Antibody Fv variants against L-rhamnose 1-epimerase

The surface this antibody Fv covers on L-rhamnose 1-epimerase is made of helices and their adjoining loops, with nonpolar side chains set among charged ones. All structures and binding outcomes described here are computed predictions, and none comes from an experiment.

Target sequence: MQRIAQVARLLPELREQYLALHSEVWPGVESTLRAAHIRNYSIFLHGDMLFAYYEYHGQDFAADLDTIKDDPETQRWWTFTDPCQVPWPDSATGSRWADLPEIWHLGDDPSPTAEES

Starting Fv: VH: EVQLVQSGAEVKKPGESLKISCKGSGYKEDFALIGWVRQMPGKGLEWMGLIFILNNDAEYSPSFQGQVTISADKSITTAYLQWSSLKASDTAMYYCARLAMLGIGALDSWGQGTLVTVSS VL: DIVMTQTPLSSPVTLGQPASISCRSSQSLQISNGKNFLSWLQQRPGQPPRLLIYEASNRASGVPDRFSGSGAGTDFTLKISRVEAEDVGVYYCMQDLQLPFTFGGGTKVEIK

Predicted complex (target, then binder):
């Protein structure tokens, strides 16, 4: 399992549109994310900063990301959401979001250290 | 009001280069997605491709891949369509249109068109 | 690519009478929430295209209520309830679900 944290910047003029879109995410977009083994996906907002967190439980992350990118409904969804965001300068190719390195993790089990998935 | 203003008509010879422009009036976010459409004389509409102005990323229709270059200058809210070597078969009207990013989700504003004539 | 088939090719109409234009797509244009990514465009003689209908049935701003769109999935219809002289031109359906976007062949509406 991999933990992914990302940041993006929201255009203030389009905040209400962005929030409205995420109040009723299209079922096909959600299904595509689940089929790609993505879980616990949250997007948080502070000011004009978007912070996303999700967990990947699959075996081939690159291949699963490609299945998301190839989904026509998800492609159409992104034409609505991408204009609301300003790309982060360090975002990876093919991603609107900049990845954040994980610098610390607390595990649940008393026998493990603080850094395990 | 959203407006798209295209560069003026062009008369060219085969083999010459050309770059035509499409400028949006207003803020960059109002023109985040610009499409290019060709209409050959007496014919219908053909989709050429789409440019995401903020990151200069273009998606081409397969029949136009490698035939034209779609680009943008986000600082002046302008999309471009460019040929390195024009052919007589490039004679057509070229339209730009914005893909609306809110609510409508369609090509809701169209430029006036740029007539390109390629003849010897 | 999604193929758009439009009929009729030409629709000569008596002024004040209705017109109906059909559009069929090779794949469904409907997404999981029921929306249909089908637009209707009008191109008057010598003018750029103009958006009339989006999402199969919604009139764009400033479009008279004599224009209506209907249909879902793969079959769509544009109706003009009473054709006026200003409605002369070519009408295109267009799918905007999947890149590359694709157009129908056009229907010329003219007054006979």
């Amino acid at each position: 399992m991999q933990r992914i944290a990302q940041v993006a910047r929201l255009l203030p003029e389009l905040r209400e549109q962005y929030l409205a879109l995420h109040s009723e995410v299209w079922p096909g977009v959600e299904s595509t994310l689940r089929a790609a083994h993505i879980r616990n996906y949250s997007i948080f907002l502070h000011g004009d900063m978007l912070f996303a967190y999700y967990e990947y439980h699959g075996q081939d992350f690159a291949a699963d990301l490609d299945t998301i990118k190839d989904d026509p409904e998800t492609q159409r969804w992104w034409t609505f959401t991408d204009p609301c965001q300003v790309p982060w300068p360090d975002s990876a190719t093919g991603s609107r979001w900049a990845d954040l390195p994980e610098i610390w993790h607390l595990g649940d089990d008393p026998s493990p250290t603080a850094e395990e998935s | 009001e959203v407006q798209l203003v295209q560069s003026g008509a062009e008369v060219k010879k085969p083999g010459e280069s050309l770059k035509i422009s499409c400028k949006g009036s207003g803020y960059k976010e109002d023109f985040a997605l610009i499409g290019w459409v060709r209409q050959m004389p007496g014919k219908g509409l053909e989709w050429m491709g789409l440019i995401f102005i903020l990151n200069n990323d273009a998606e081409y229709s397969p029949s136009f891949q490698g035939q034209v270059t779609i680009s943008a200058d986000k600082s002046i809210t302008t999309a471009y369509l460019q040929w390195s070597s024009l052919k007589a078969s490039d004679t057509a009207m070229y339209y730009c249109a914005r893909l609306a990013m809110l609510g409508i989700g369609a090509l809701d504003s169209w430029g006036q068109g740029t007539l390109v004539t390629v003849s010897s | 690519d999604i193929v758009m088939t439009q009929t009729p090719l030409s629709s000569p109409v008596t002024l004040g009478q209705p017109a109906s234009i059909s559009c069929r797509s090779s794949q469904s244009l409907q997404i999981s929430n029921g929306k249909n990514f089908l637009s209707w465009l009008q191109q008057r003689p010598g003018q750029p295209p103009r958006l009339l209908i989006y999402e199969a049935s919604n009139r764009a701003s400033g479009v008279p209520d004599r224009f209506s769109g209907s249909g879902a999935g793969t079959d769509f219809t544009l109706k003009i309830s009473r054709v006026e002289a200003e409605d002369v031109g070519v009408y295109y359906c267009m799918q905007d679900l999947q890149l590359p976007f694709t157009f129908g062949g056009g229907t010329k509406v003219e007054i006979k």

Binder residues carry H: or L: for the heavy or light chain, and target residues have no prefix. Numbering is sequential along each chain, not by an antibody scheme. Each step is made on the running best, initially the starting Fv, and compared with it.

1. L:Ile31 to Asn, in CDR-L1, ranks far lower. The isoleucine lies against Trp26 and Glu73, whereas the asparagine variant cannot be placed on the target with confidence. A polar amide is probably a poor substitute for a branched hydrocarbon beside the indole ring.

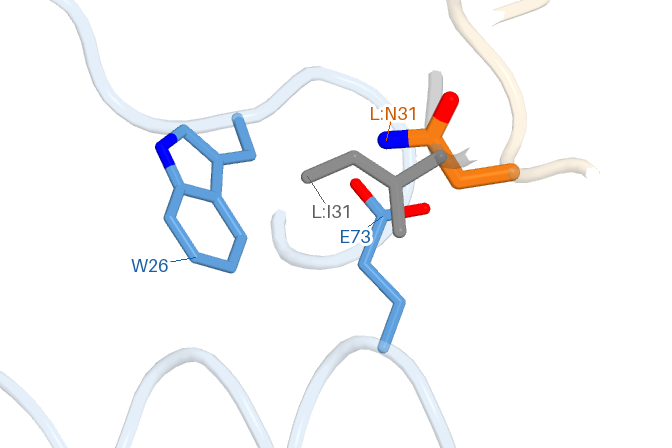
L:Ile31 to Asn beside Trp26 and Glu73, with the old side chain gray, the new one orange and target residues blue. Dashes in these pictures mark polar contacts in a single prediction; the text goes by what most predictions agree on, which may be fewer bonds.

2. H:Leu99 to Tyr, in CDR-H3, is predicted to be neutral. Leucine only grazes Arg76 and Thr79, while tyrosine hydrogen-bonds to Arg76 and rests against Phe80. Elsewhere, H:Phe52 loses touch with Arg96. The added contacts bring no net gain, and leucine stays.

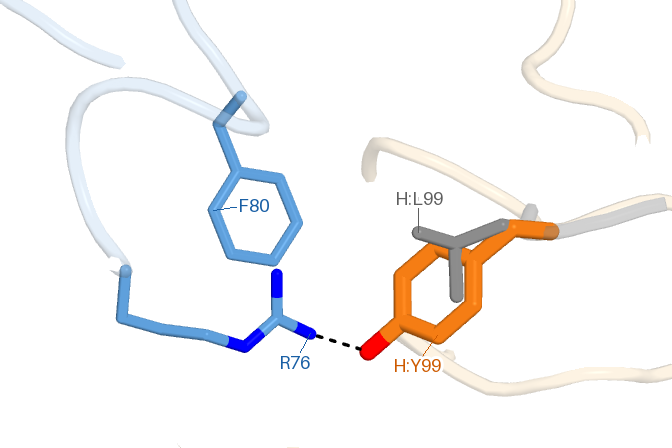
H:Leu99 to Tyr near Arg76 and Phe80, with the old binder overlaid on the new pose.

3. H:Asn55 to Gln, in CDR-H2, ranks higher and becomes the running best. Asparagine scarcely reaches Arg96, but glutamine hydrogen-bonds to the backbone of Asp82, Pro83 and Gln85 and sits against Pro83 and Val86. The extra methylene seems to bring the amide to main-chain groups left available where the helix gives way to a loop. H:Phe52 gives up its Arg96 contact.

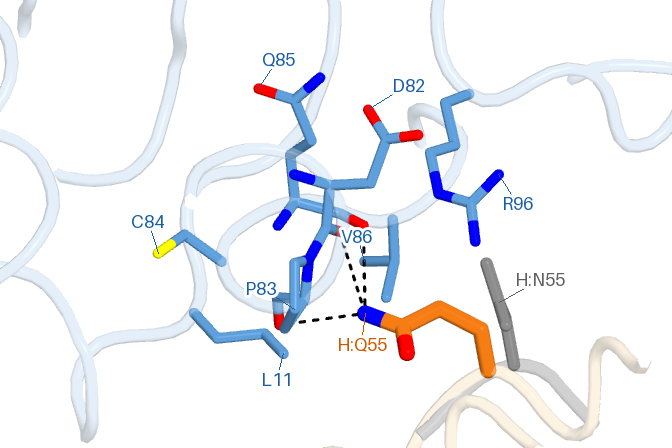
H:Asn55 to Gln near Asp82, Pro83, Gln85 and Val86, with the old binder overlaid on the new pose.

4. H:Phe52 to Asp in CDR-H2, together with L:Gln98 to Ile in CDR-L3, ranks about the same. Aspartate keeps the ring's contact with Pro83 but not Asp82, and isoleucine meets Pro72 as glutamine does. H:Gln55 gains a hydrogen bond to Arg96, while L:Asp96 loses its salt bridge with Arg76 and L:Leu97 leaves Pro72. The swaps' effects cannot be separated, and neither is kept.

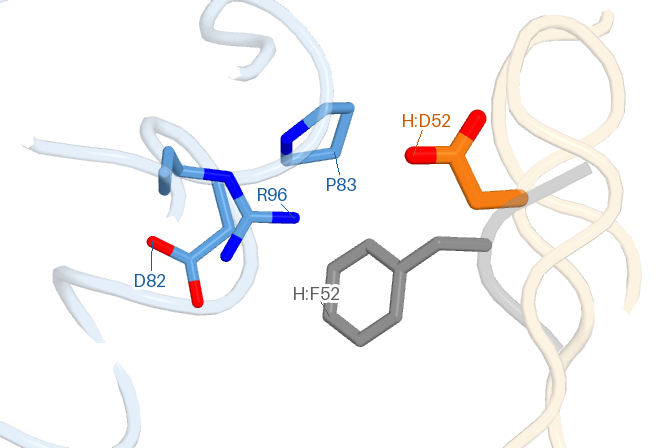
H:Phe52 to Asp beside Asp82, Pro83 and Arg96.

5. H:Phe52 to Ser leaves the ranking essentially unchanged and is not kept. Where the ring covers Asp82 and Pro83, serine just brushes Pro83. H:Gln55 again bonds to Arg96, which may offset the lost packing. H:Ala32 replaces H:Glu29 against Leu14, and L:Leu97 comes off Pro72.

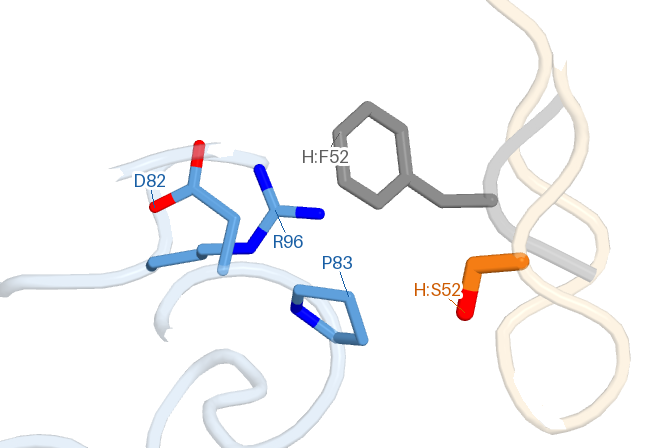
H:Phe52 to Ser beside Asp82, Pro83 and Arg96.

6. H:Gln55 to Leu is predicted to be deleterious. Leucine finds nonpolar partners in Leu11 and Val86, but its side chain cannot hydrogen-bond to the backbone of Asp82, Pro83 and Gln85. H:Glu29 also loses contact with Glu13. Glutamine stays, and its advantage appears to depend on the amide as well as on reach.

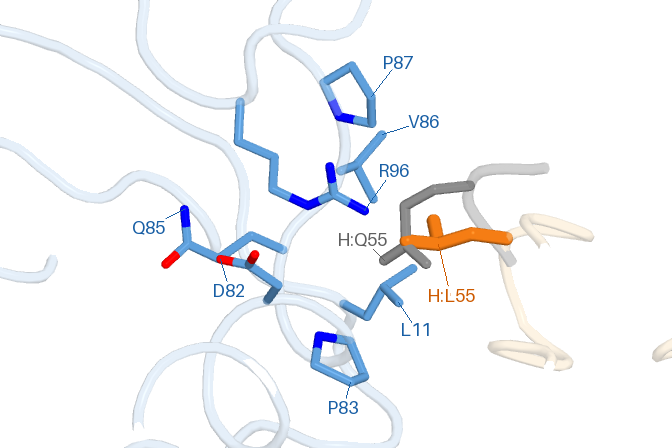
H:Gln55 to Leu among Leu11, Asp82, Pro83, Gln85 and Val86.

7. H:Phe52 to Leu is predicted to be beneficial and is carried forward. Both side chains lie on Asp82 and Pro83, so the contacts alone do not explain the gain. Leucine may fit more comfortably than the rigid ring while retaining nonpolar packing that serine and aspartate largely give up.

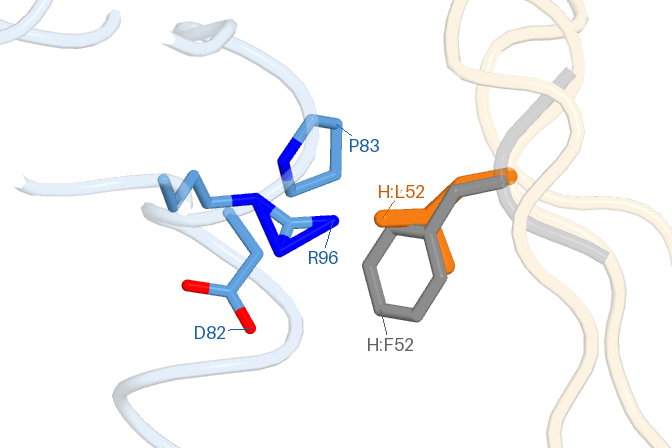
H:Phe52 to Leu beside Asp82, Pro83 and Arg96.

8. Combining H:Leu52 to Phe with H:Leu99 to Phe gives a variant that ranks lower. H:Phe52 touches Thr79 as well as Asp82 and Pro83, and H:Phe99, like leucine, only skims Arg76. L:Phe37 gains Phe80, but H:Leu33 leaves Pro83 and L:Leu97 leaves Arg76. Undoing the previous swap could account for the drop, so the effect of H:Phe99 is uncertain. Both leucines stay.

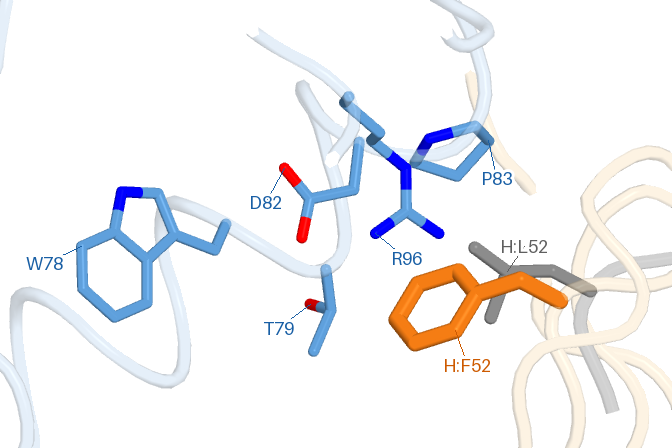
H:Leu52 to Phe near Thr79, Asp82 and Pro83.

9. H:Met101 to Val, in CDR-H3, ranks level with the running best. Methionine spans Gln17, Phe80 and Pro83, while the shorter valine keeps Pro83 and hydrogen-bonds to Gln17 through its own backbone. Several binder leucines shift, with H:Leu33 trading Pro83 for Thr79 and H:Leu102 trading Leu21 for Leu14. Gains and losses appear to cancel, and methionine is retained.

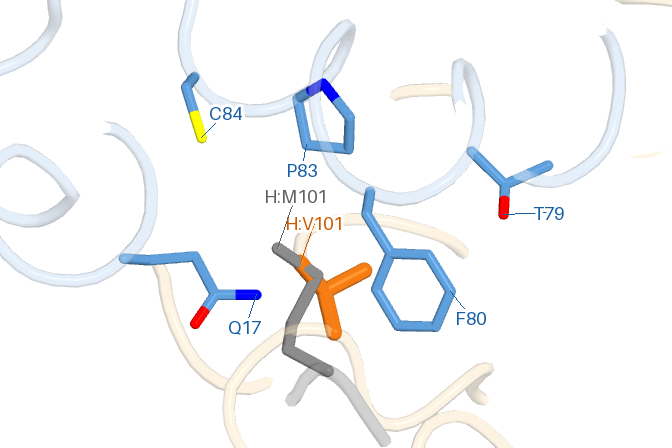
H:Met101 to Val near Gln17, Phe80 and Pro83.

10. For H:Glu29 to Lys, in CDR-H1, the prediction is neutral. The swap removes a negative charge close to Glu13 and preserves the packing against Glu13 and Leu14. That repulsion seems to cost little, perhaps because water screens it, and glutamate stays.

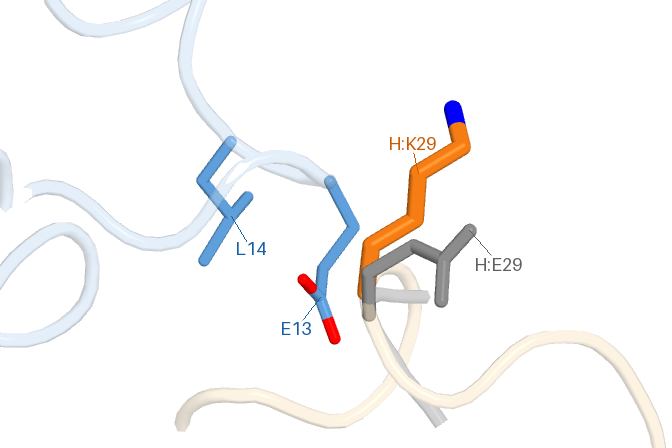
H:Glu29 to Lys beside Glu13 and Leu14.

11. H:Met101 to Leu ranks lower and is dropped. Leucine keeps methionine's contacts with Gln17, Phe80 and Pro83 and adds Leu14, while L:Phe37 gains Phe80, so the contacts do not explain the loss. Since valine is tolerated, the difficulty may lie in leucine's particular shape and not in branching as such.

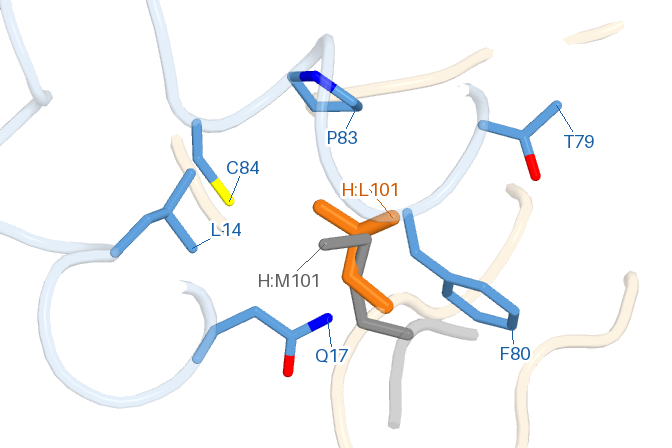
H:Met101 to Leu among Leu14, Gln17, Phe80 and Pro83.

12. H:Leu99 to Trp is predicted to be deleterious, and leucine remains. The indole makes the same marginal contact with Arg76. Although L:Phe37 picks up Phe80, H:Leu33 loses Pro83 and H:Leu102 loses Leu21, suggesting that the bulk disturbs its neighbours without tyrosine's compensating hydrogen bond.

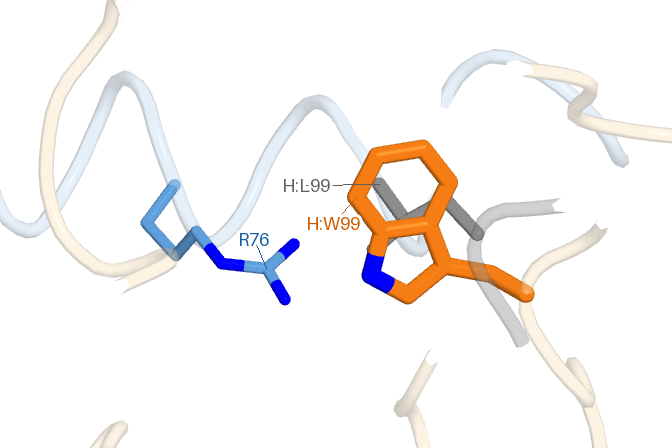
H:Leu99 to Trp beside Arg76.

13. Swapping H:Glu29 to Arg makes no appreciable difference to the ranking and is not kept. Arginine lies along Glu13 and Leu14 as glutamate does, while L:Gln98 slips off Pro72. As with lysine, reversing the charge beside Glu13 brings no predicted benefit.

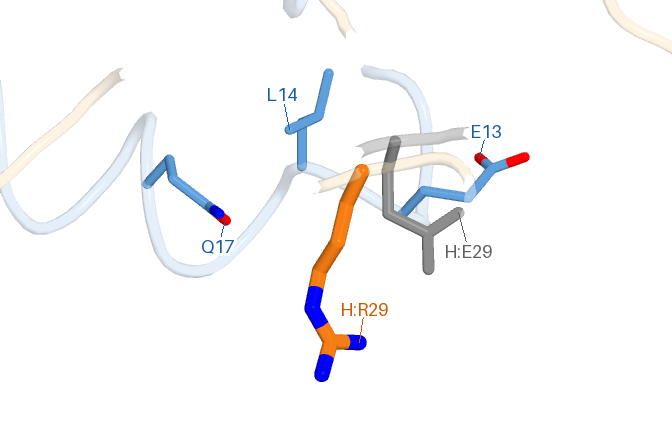
H:Glu29 to Arg near Glu13, Leu14 and Gln17.

14. H:Lys28 to Ile in CDR-H1, together with L:Gln98 to Ile, ranks higher, and both swaps enter the running best. H:Ile28 settles against Glu13, which lysine hardly reaches, and L:Ile98 keeps the Pro72 contact. H:Ala32 and H:Leu54 now meet Leu14 and H:Leu102 meets Ala20, though H:Met101 loses Gln17. Closer packing around Glu13 and Leu14 is a plausible cause, but neither swap is tested alone, so the credit belongs to the pair.

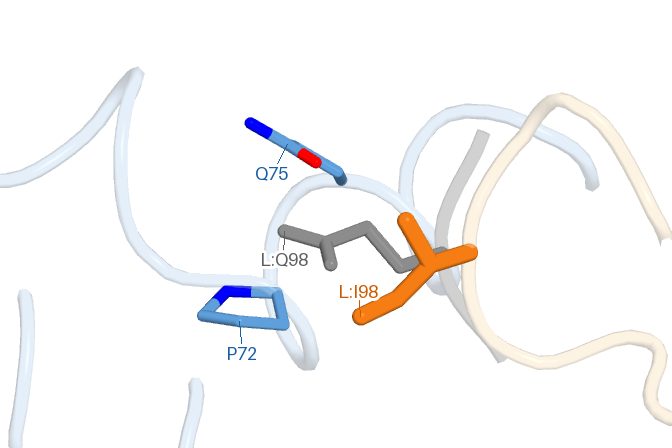
L:Gln98 to Ile beside Pro72 and Gln75.

15. With H:Glu29 to Phe, the design ranks lower, so glutamate stays. The ring touches Glu13 and Leu14 just as glutamate does, but H:Ile28 comes off Glu13, and H:Ala32 and H:Leu54 come off Leu14. A rigid ring may crowd a spot that accommodates flexible chains, although lysine and arginine are tried only on an earlier running best.

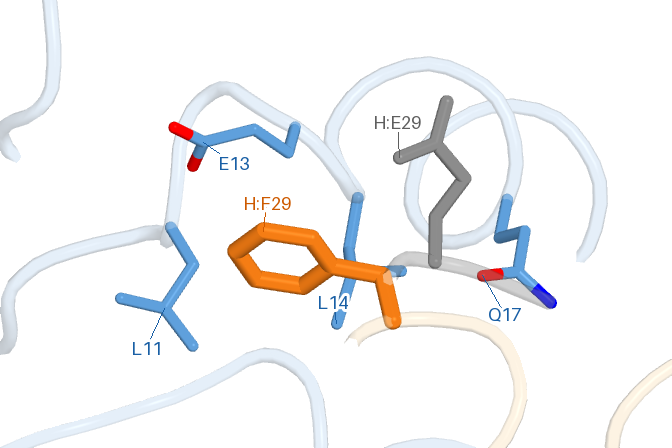
H:Glu29 to Phe among Leu11, Glu13, Leu14 and Gln17.

16. H:Leu52 to Phe with H:Met101 to Asp is predicted to be strongly deleterious, and neither is kept. H:Phe52 still covers Asp82 and Pro83, but aspartate only grazes Gln17 and Phe80, abandoning methionine's packing against Phe80 and Pro83. The salt bridge from L:Asp96 to Arg76 goes, as do the contacts of H:Ile28 with Glu13 and H:Ala32 with Leu14. A carboxylate on this nonpolar patch is probably costly, but phenylalanine already ranks below leucine at H:52 and may share the blame.

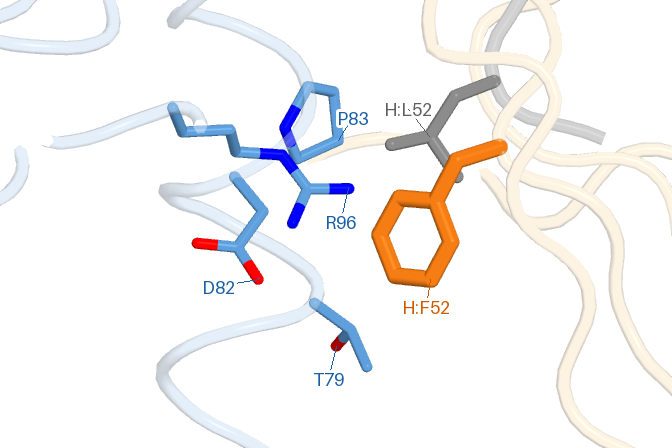
H:Leu52 to Phe near Thr79, Asp82, Pro83 and Arg96.

17. H:Leu99 to Glu ranks far lower and is dropped. Glutamate replaces leucine's glancing contacts at Arg76 and Thr79 with a salt bridge to Arg76, and L:Phe37 gains Phe80, so the contacts do not account for the fall. Stripping water from the carboxylate may cost more than the bridge returns, especially as Arg76 already pairs with L:Asp96.

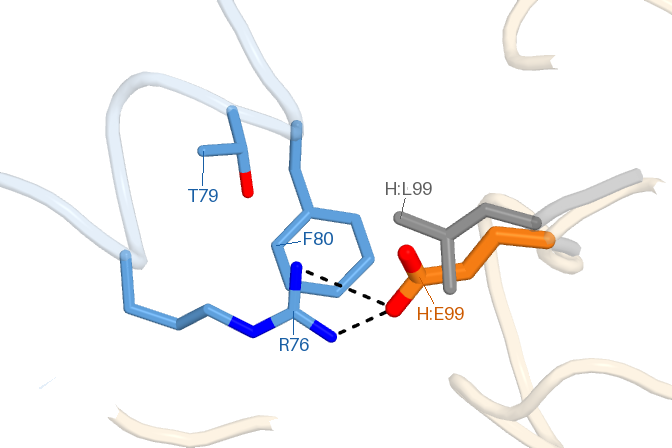
H:Leu99 to Glu near Arg76, Thr79 and Phe80.

The best design overall is that of step 14, carrying H:Lys28 to Ile, H:Phe52 to Leu, H:Asn55 to Gln and L:Gln98 to Ile. It ranks far higher than the start, and its interface is predicted with confidence.

Final Fv: VH: EVQLVQSGAEVKKPGESLKISCKGSGYIEDFALIGWVRQMPGKGLEWMGLILILQNDAEYSPSFQGQVTISADKSITTAYLQWSSLKASDTAMYYCARLAMLGIGALDSWGQGTLVTVSS VL: DIVMTQTPLSSPVTLGQPASISCRSSQSLQISNGKNFLSWLQQRPGQPPRLLIYEASNRASGVPDRFSGSGAGTDFTLKISRVEAEDVGVYYCMQDLILPFTFGGGTKVEIK

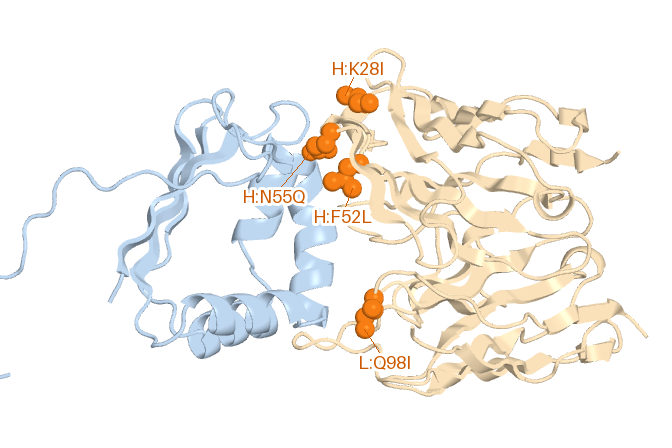
The final complex, with the target pale blue, the binder pale orange and side chains that differ from the start as orange spheres.

Against this target, the predictions favor nonpolar cover over Phe80 and Pro83, with hydrogen bonds to the backbone where that helix ends. This means glutamine at H:55, leucine at H:52 and methionine at H:101, where valine does about as well. Isoleucines at H:28 and L:98, against Glu13 and Pro72, are favored as a pair, and L:31 prefers a hydrophobic isoleucine to asparagine beside Trp26. In the model, L:Asp96, L:Phe37, L:Leu97 and the H:Gly105 backbone surround Arg76, L:Ser32 bonds to Gly28 and Glu73, and H:Asp57 pairs with Arg96, though no swap tests these positions.

The predictions disfavor glutamate or tryptophan at H:99, leucine at H:55 or H:101, phenylalanine at H:29 and probably aspartate at H:101, while a positive charge at H:29 gains nothing. An extra contact or salt bridge is not enough to raise the ranking, so each side chain is best judged together with its effect on the packing around it.